Client: The target is the HTH-type transcriptional regulator gltR from Tsukamurella, or possibly one domain of it: MSDIERLRVVATVARTHSISEAARVHGVAQSTVTRSVAKTEELVGFALFRRTAEGAPPTPAARPAIALIERIVSGFDELRALGGDRPASLRLAHRADLPIPTRLEDTIVLWNRENTPTVEPVILDDPVAAVHAGEAAFAVVRNTGPLRPDLDTVMVRVTRLERIELLHLPDPPTEAESFLLRV

The starting design is a 73-residue minibinder: SPFDKIRVAIALLDSDGEQLHLSNFVIPYGETRTLSASHEIKESGTYTVNIFIADFKKGKRYEYELILDVVVN

Structure prediction before any mutation:
Amino acid sequence: MSDIERLRVVATVARTHSISEAARVHGVAQSTVTRSVAKTEELVGFALFRRTAEGAPPTPAARPAIALIERIVSGFDELRALGGDRPASLRLAHRADLPIPTRLEDTIVLWNRENTPTVEPVILDDPVAAVHAGEAAFAVVRNTGPLRPDLDTVMVRVTRLERIELLHLPDPPTEAESFLLRV
Amino acid sequence: SPFDKIRVAIALLDSDGEQLHLSNFVIPYGETRTLSASHEIKESGTYTVNIFIADFKKGKRYEYELILDVVVN
């Protein structure tokens, strides 16, 4: 496994808070994901994730390292794209402390296999601001904030304790609207 | 307008409050639609049906929630 492939695996754990989900997304054994995490933690010199009953969330100290890992992966993809016609992606922003629900991750994987533009998750400090600025097509948020009358929403996870929503502009481009129908 | 619609989400929760089912629907304003969602329940107990309705009019958003307990014997 190359260094860039290892960093992609680590980035997936960061966005899903799950070793098993990262293994499924990348088509590798969970032990391979665990080793990729361990090698990356050895490289940076501190723990990136902690194990809990609910998964493997990033540690608070990991925030700068995860942001840099995502920039490295993005930079590598940009480098590869210089030689071809690479379609724009639809960015799906979320905070590091809010993992993408499993069903939404599955929808993204299936969409990206068959469609252009792809939907690409990104970790940002303020996903809602990114949607307002046109820097992201979608924001994943916990429904605990004030009403956003200028944004539309789709429910993506409901439990007794929380509601997670996908926010977007009310008149999204055709491809974004097509993705929303799969959610 | 892109806000002239009603969004409906129907969630089914188990007795622990965890999601068993979630469906999203869009109803254009002025239309009447029958919405259906189904999920097979194999164990007796109390389940919760949450229906979320978001009514969008002229840049305003109005939200309604219905919560129903369903006893399965």

Where do they meet?

Consultant: Mainly along the target's strand residues D152 to T159, with R163 and E165, loop residues such as L147, P149, R160 and P170, and helical R103 nearby. The binder presents a face of four strands and their loops. All structures and effects on binding here are computed estimates, untested by experiment. Each trial is compared with the reference, the best design so far.

Client: In trial 1, Q19W replaces a binder loop glutamine that hydrogen bonds to the backbone of target V158. What happens?

Consultant: It ranks far lower. W19 lies against target R103 and R157, but the bond to V158 is gone, as are the backbone bonds from binder S15 and D16 to target R160. The bulky ring probably unsettles the loop.

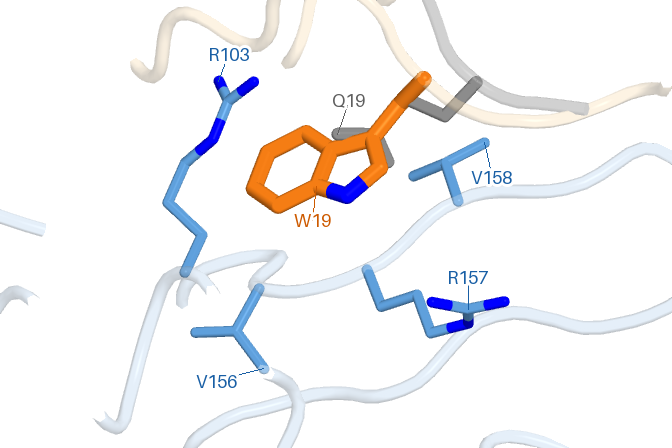
Binder swap Q19W near target R103, V156, R157 and V158, with the old side chain gray, the new one orange and target residues blue. Here and below, any dashes link polar atoms that lie close in one sampled model; the text follows the consensus of the predictions, so the two can differ.

Client: Trial 2 combines S15Q and L22Y. Binder S15 bonds through its backbone to target R160, and L22, on the second strand, rests on target M155 and V156.

Consultant: By the model, this pair is far less likely to bind. No reliable placement emerges, so there are no new contacts to read, and this trial alone cannot separate the swaps.

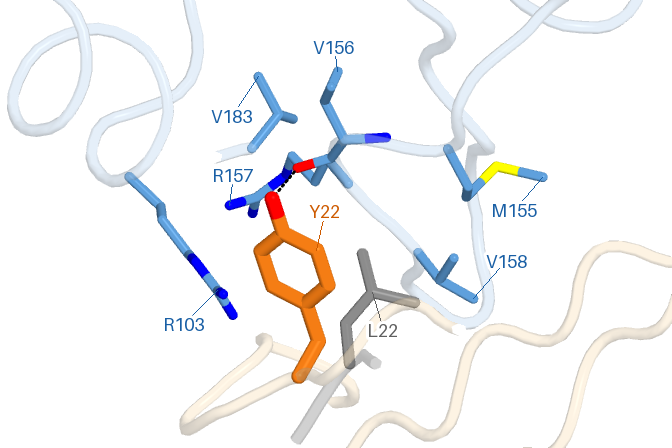
Binder swap L22Y with target R103, M155, V156, R157, V158 and V183.

Client: And L22Y alone, in trial 3, changing only that contact with M155 and V156?

Consultant: It also ranks far lower, with its position on the target uncertain. The tyrosine is enough to do the damage, perhaps through its hydroxyl or its ring.

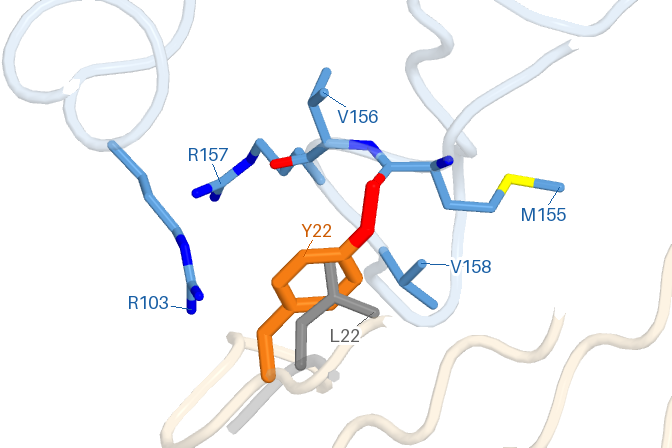
Binder swap L22Y beside target R103 and M155 to V158.

Client: Trial 4 puts a ring with no hydroxyl in place of the same leucine: L22F.

Consultant: Again the ranking is far lower and the model cannot settle on a complex. Since both aromatics fare alike, the likely problem is a large, flat ring where a smaller branched side chain fits.

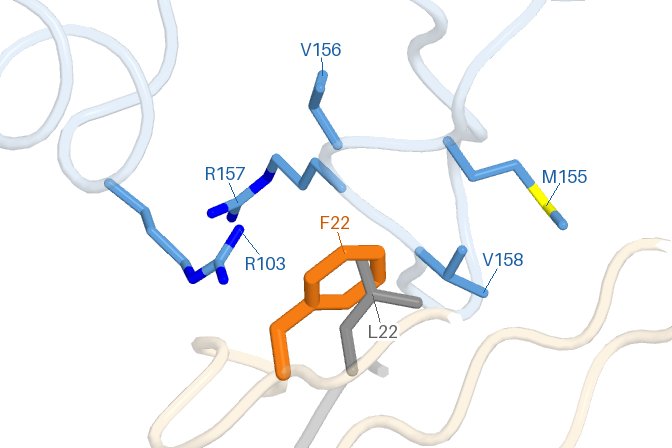
Binder swap L22F beside target R103 and M155 to V158.

Client: Trial 5 makes A11Q and R61M. Binder A11, on the first strand, touches target V158. R61, on the fourth, leans on target T153 and forms a salt bridge with E165.

Consultant: The result is far less likely to bind, by the model, and has no dependable pose. Glutamine may crowd V158, and methionine cannot form the salt bridge. Either or both could be responsible.

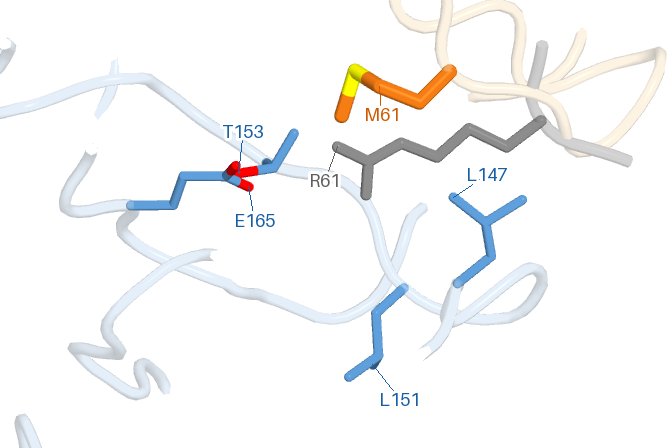
Binder swap R61M, laid onto the earlier design's pose, with target L147, L151, T153 and E165.

Client: What about N24S with F56Y, in trial 6? Binder N24, on the second strand, contacts target V154 and hydrogen bonds to the M155 backbone. Loop residue F56 grazes target L151, D152 and T153.

Consultant: That ranks lower. S24 only brushes V154 and M155, without the hydrogen bond, and Y56 stays marginal. Serine may be too short to reach the backbone, though the tyrosine could share the blame.

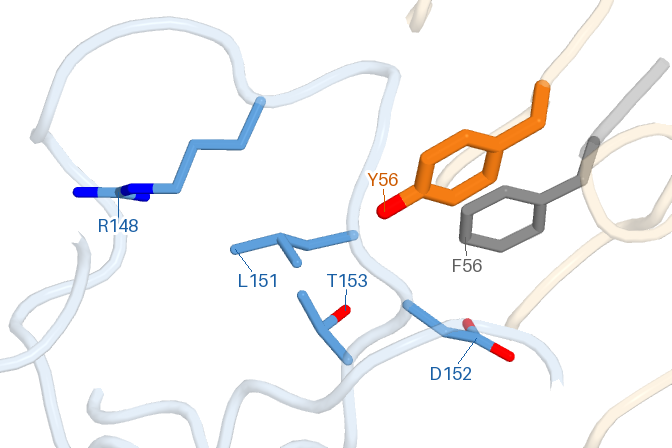
Binder swap F56Y near target R148, L151, D152 and T153.

Client: Trial 7 pairs N24A with R61E, changing the residues that bond to the target's M155 backbone and E165.

Consultant: This variant ranks far lower. A24 hardly reaches V154, and E61 lies against target L147 with no salt bridge. Alanine's side chain cannot hydrogen bond, and glutamate may be repelled by E165, but their separate costs are unknown.

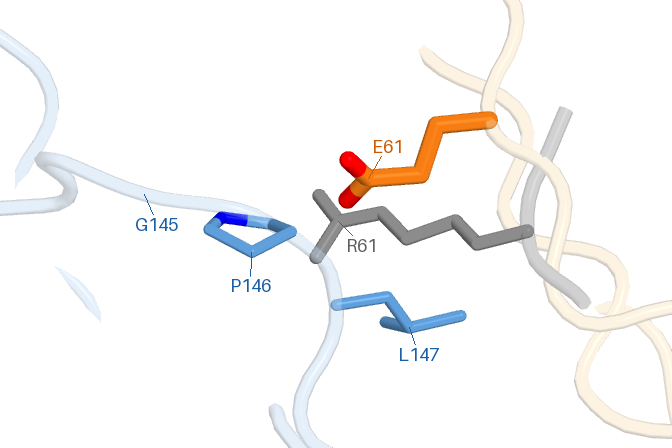
Binder swap R61E, with the old binder laid onto the new pose, near target G145, P146 and L147.

Client: Trial 8 returns to the glutamine that bonds to the target's V158 backbone, with Q19Y.

Consultant: By the model it is less likely to bind, though the drop is smaller than with tryptophan. Y19 contacts target R103, R157 and V158 and bonds to the V156 backbone instead, while binder D16 loses its bond to R160. Both rings disturb that loop's hold on R160, which may outweigh the added surface.

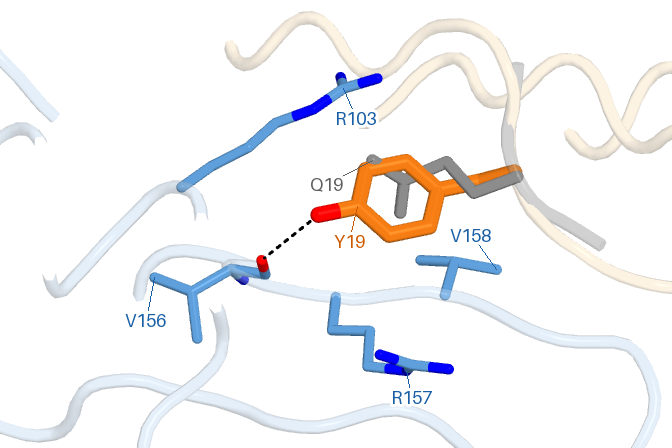
Binder swap Q19Y with target R103, V156, R157 and V158.

Client: Trial 9 is A9M, on the first strand, where the binder's alanine sits against target M155.

Consultant: It ranks lower. M9 reaches both M155 and V158, but binder R7 loses its bond to the target's T153 backbone, and R61 loses its salt bridge with E165. The longer side chain may act as a wedge between the surfaces.

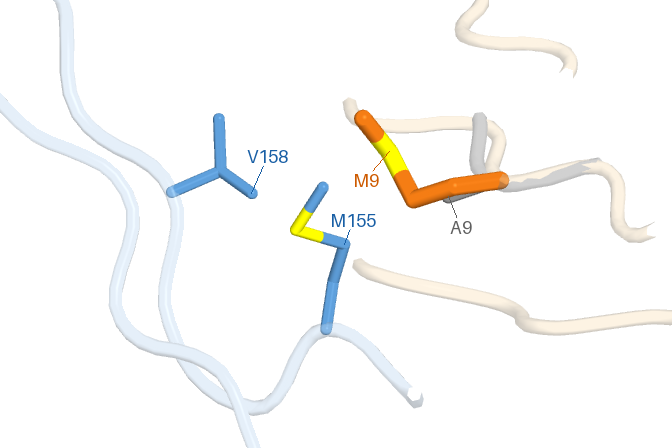
Binder swap A9M with target M155 and V158.

Client: Trial 10 joins R7Q to Q19Y. Besides the Q19 bond to V158, this involves binder R7, which lies along target D152 and T153, pairing with the first and bonding to the backbone of the second.

Consultant: Together they rank far lower, with no trustworthy placement. Q19Y alone costs less, so R7 appears to matter, plausibly because neutral glutamine cannot replace its salt bridge.

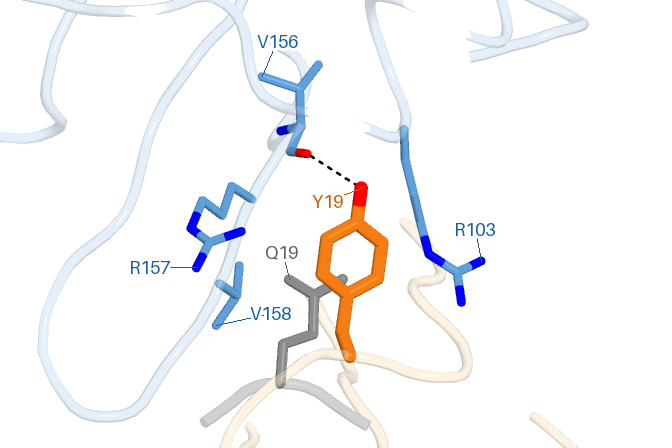
Binder swap Q19Y, from the pair with R7Q, near target R103, V156, R157 and V158.

Client: In trial 11 the swaps are L13F and R61I. Binder L13, on the first strand, covers target V158 and T159, and R61 is the partner of E165.

Consultant: The model makes this far less likely to bind and leaves the pose unresolved. Every replacement of R61 so far removes its positive charge and fares poorly, but each comes with another swap. Here the phenylalanine could also be too bulky.

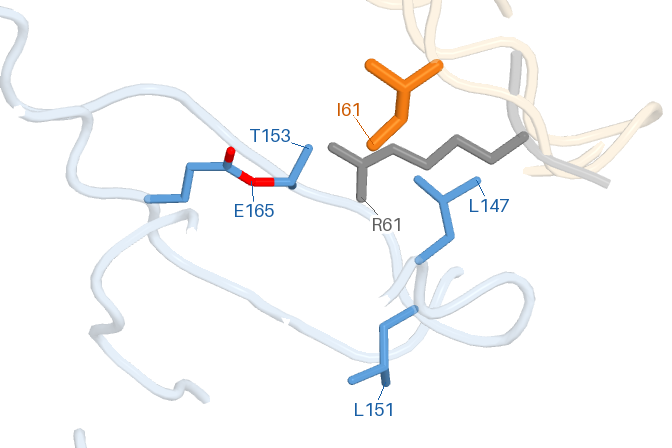
Binder swap R61I, laid onto the earlier design's pose, with target L147, L151, T153 and E165.

Client: Trial 12 uses L13I and N24Q, at the binder's contacts with V158 and T159 and with V154 and M155. How does it compare?

Consultant: It ranks lower. Q24 keeps the backbone bond and touches both V154 and M155, while I13 keeps T159 but loses V158. Isoleucine's earlier branch may fit less well, although the longer glutamine cannot be ruled out. The reference is still the starting design.

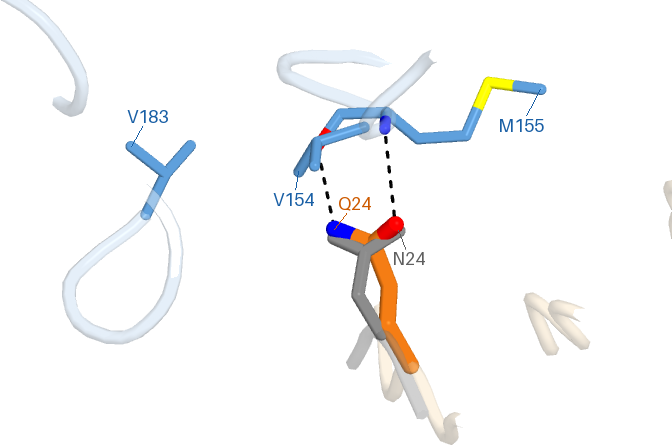
Binder swap N24Q with target V154, M155 and V183.

Client: Trial 13 is E65W. This glutamate on the binder's fourth strand only skims target R163.

Consultant: This one ranks higher and becomes the reference. W65 lies against target M155, V158 and R163 and hydrogen bonds to N143. Binder N50 also gains contact with V158, though L13 loses it and R7 loses its bond to T153. The ring probably covers nonpolar surface that glutamate leaves unused, while its NH offers a polar partner.

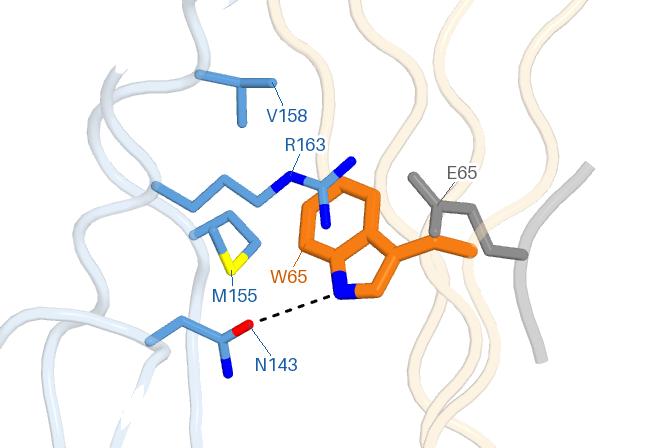
Binder swap E65W with target N143, M155, V158 and R163.

Client: With W65 in place, trial 14 makes I67L on the same strand. That isoleucine also has only a faint contact with target R163.

Consultant: Against the new reference, it is less likely to bind, by the model. L67 makes no lasting target contact, and W65 loses its bond to N143 and its contact with V158. Isoleucine, which suits strands well, may help position the tryptophan. I67 stays.

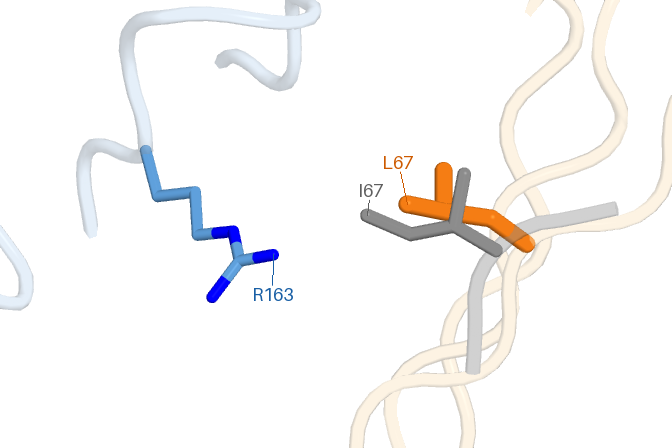
Binder swap I67L near target R163.

Client: Trial 15 combines F52N and G59K. In the reference, F52 on the binder's third strand rests on target T153 and M155, and G59 on the fourth just reaches target P149.

Consultant: The pair ranks higher, and both swaps join W65 in the reference. N52 keeps contact with M155, and K59 lies against P149. Binder R7 regains its bond to T153, L13 returns to V158, and A54 meets L147, although some other contacts loosen. A smaller residue at 52 may let the sheet settle, and lysine adds reach, but neither swap can be credited alone.

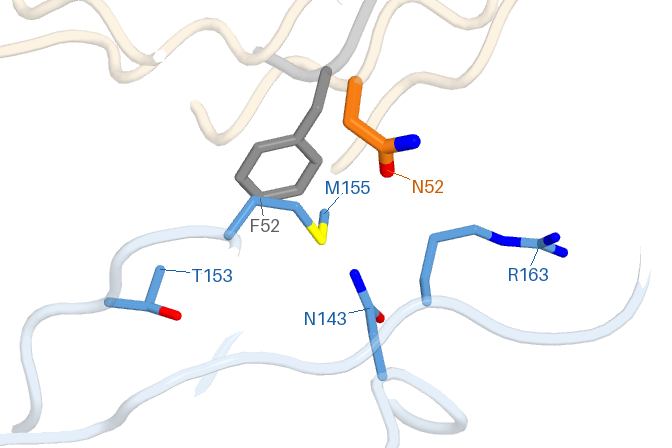
Binder swap F52N with target N143, T153, M155 and R163.

Client: Trial 16 makes P2S and K60V. Binder P2, in the opening loop, touches target P170, and K60 on the fourth strand brushes target L147.

Consultant: The ranking is essentially unchanged, so the reference stays. S2 hydrogen bonds to target D171, and V60 remains in faint contact with L147. At the rim, one modest contact seems to substitute for another.

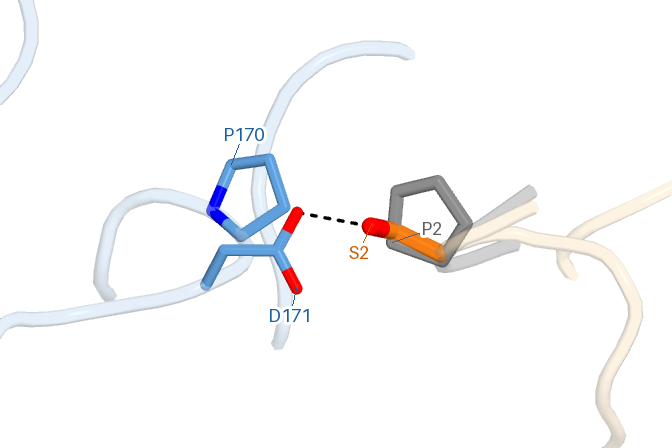
Binder swap P2S with target P170 and D171.

Client: Which design is best overall?

Consultant: The one carrying E65W, F52N and G59K. It ranks far higher than the start, and its predicted interface is confident: SPFDKIRVAIALLDSDGEQLHLSNFVIPYGETRTLSASHEIKESGTYTVNINIADFKKKKRYEYWLILDVVVN

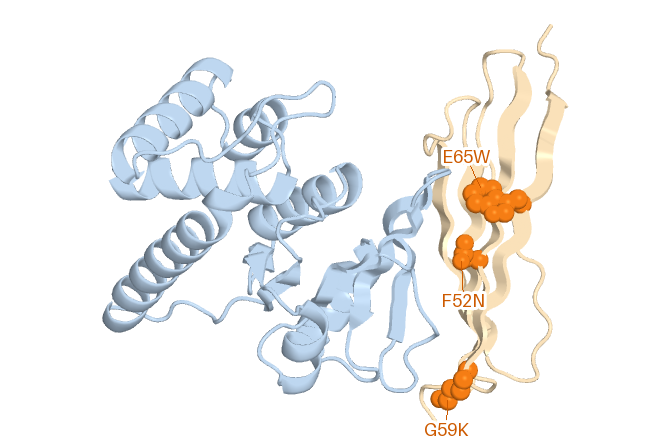
The whole final complex, with the target pale blue, the binder pale orange and side chains that differ from the start as orange spheres.

Client: So what does this target want from a binder?

Consultant: The predictions favor a close nonpolar fit over target M155, V156 and V158, using the binder's small A9 and A11 and leucines at 13 and 22. Around that they favor polar anchors: binder Q19 and N24 bonding to the target backbone, the loop from S15 to G17 holding R160, K5 and R7 facing D152, and R61 facing E165. In the final model, binder E18 and E63 also pair with target R157 and R163. The evidence is clearest for L22, A9 and Q19, which are each changed alone.

Added bulk is favored at binder position 65, with I67 kept nearby, although W65 is not among the final model's main contacts, so its role there is uncertain. N52 and K59 are favored as a pair. The predictions argue against rings at 19 or 22 and methionine at 9, and less directly against shortening N24 or removing the charge of R7 or R61. Extra contact tends not to pay here when it displaces existing hydrogen bonds and salt bridges without enough in return.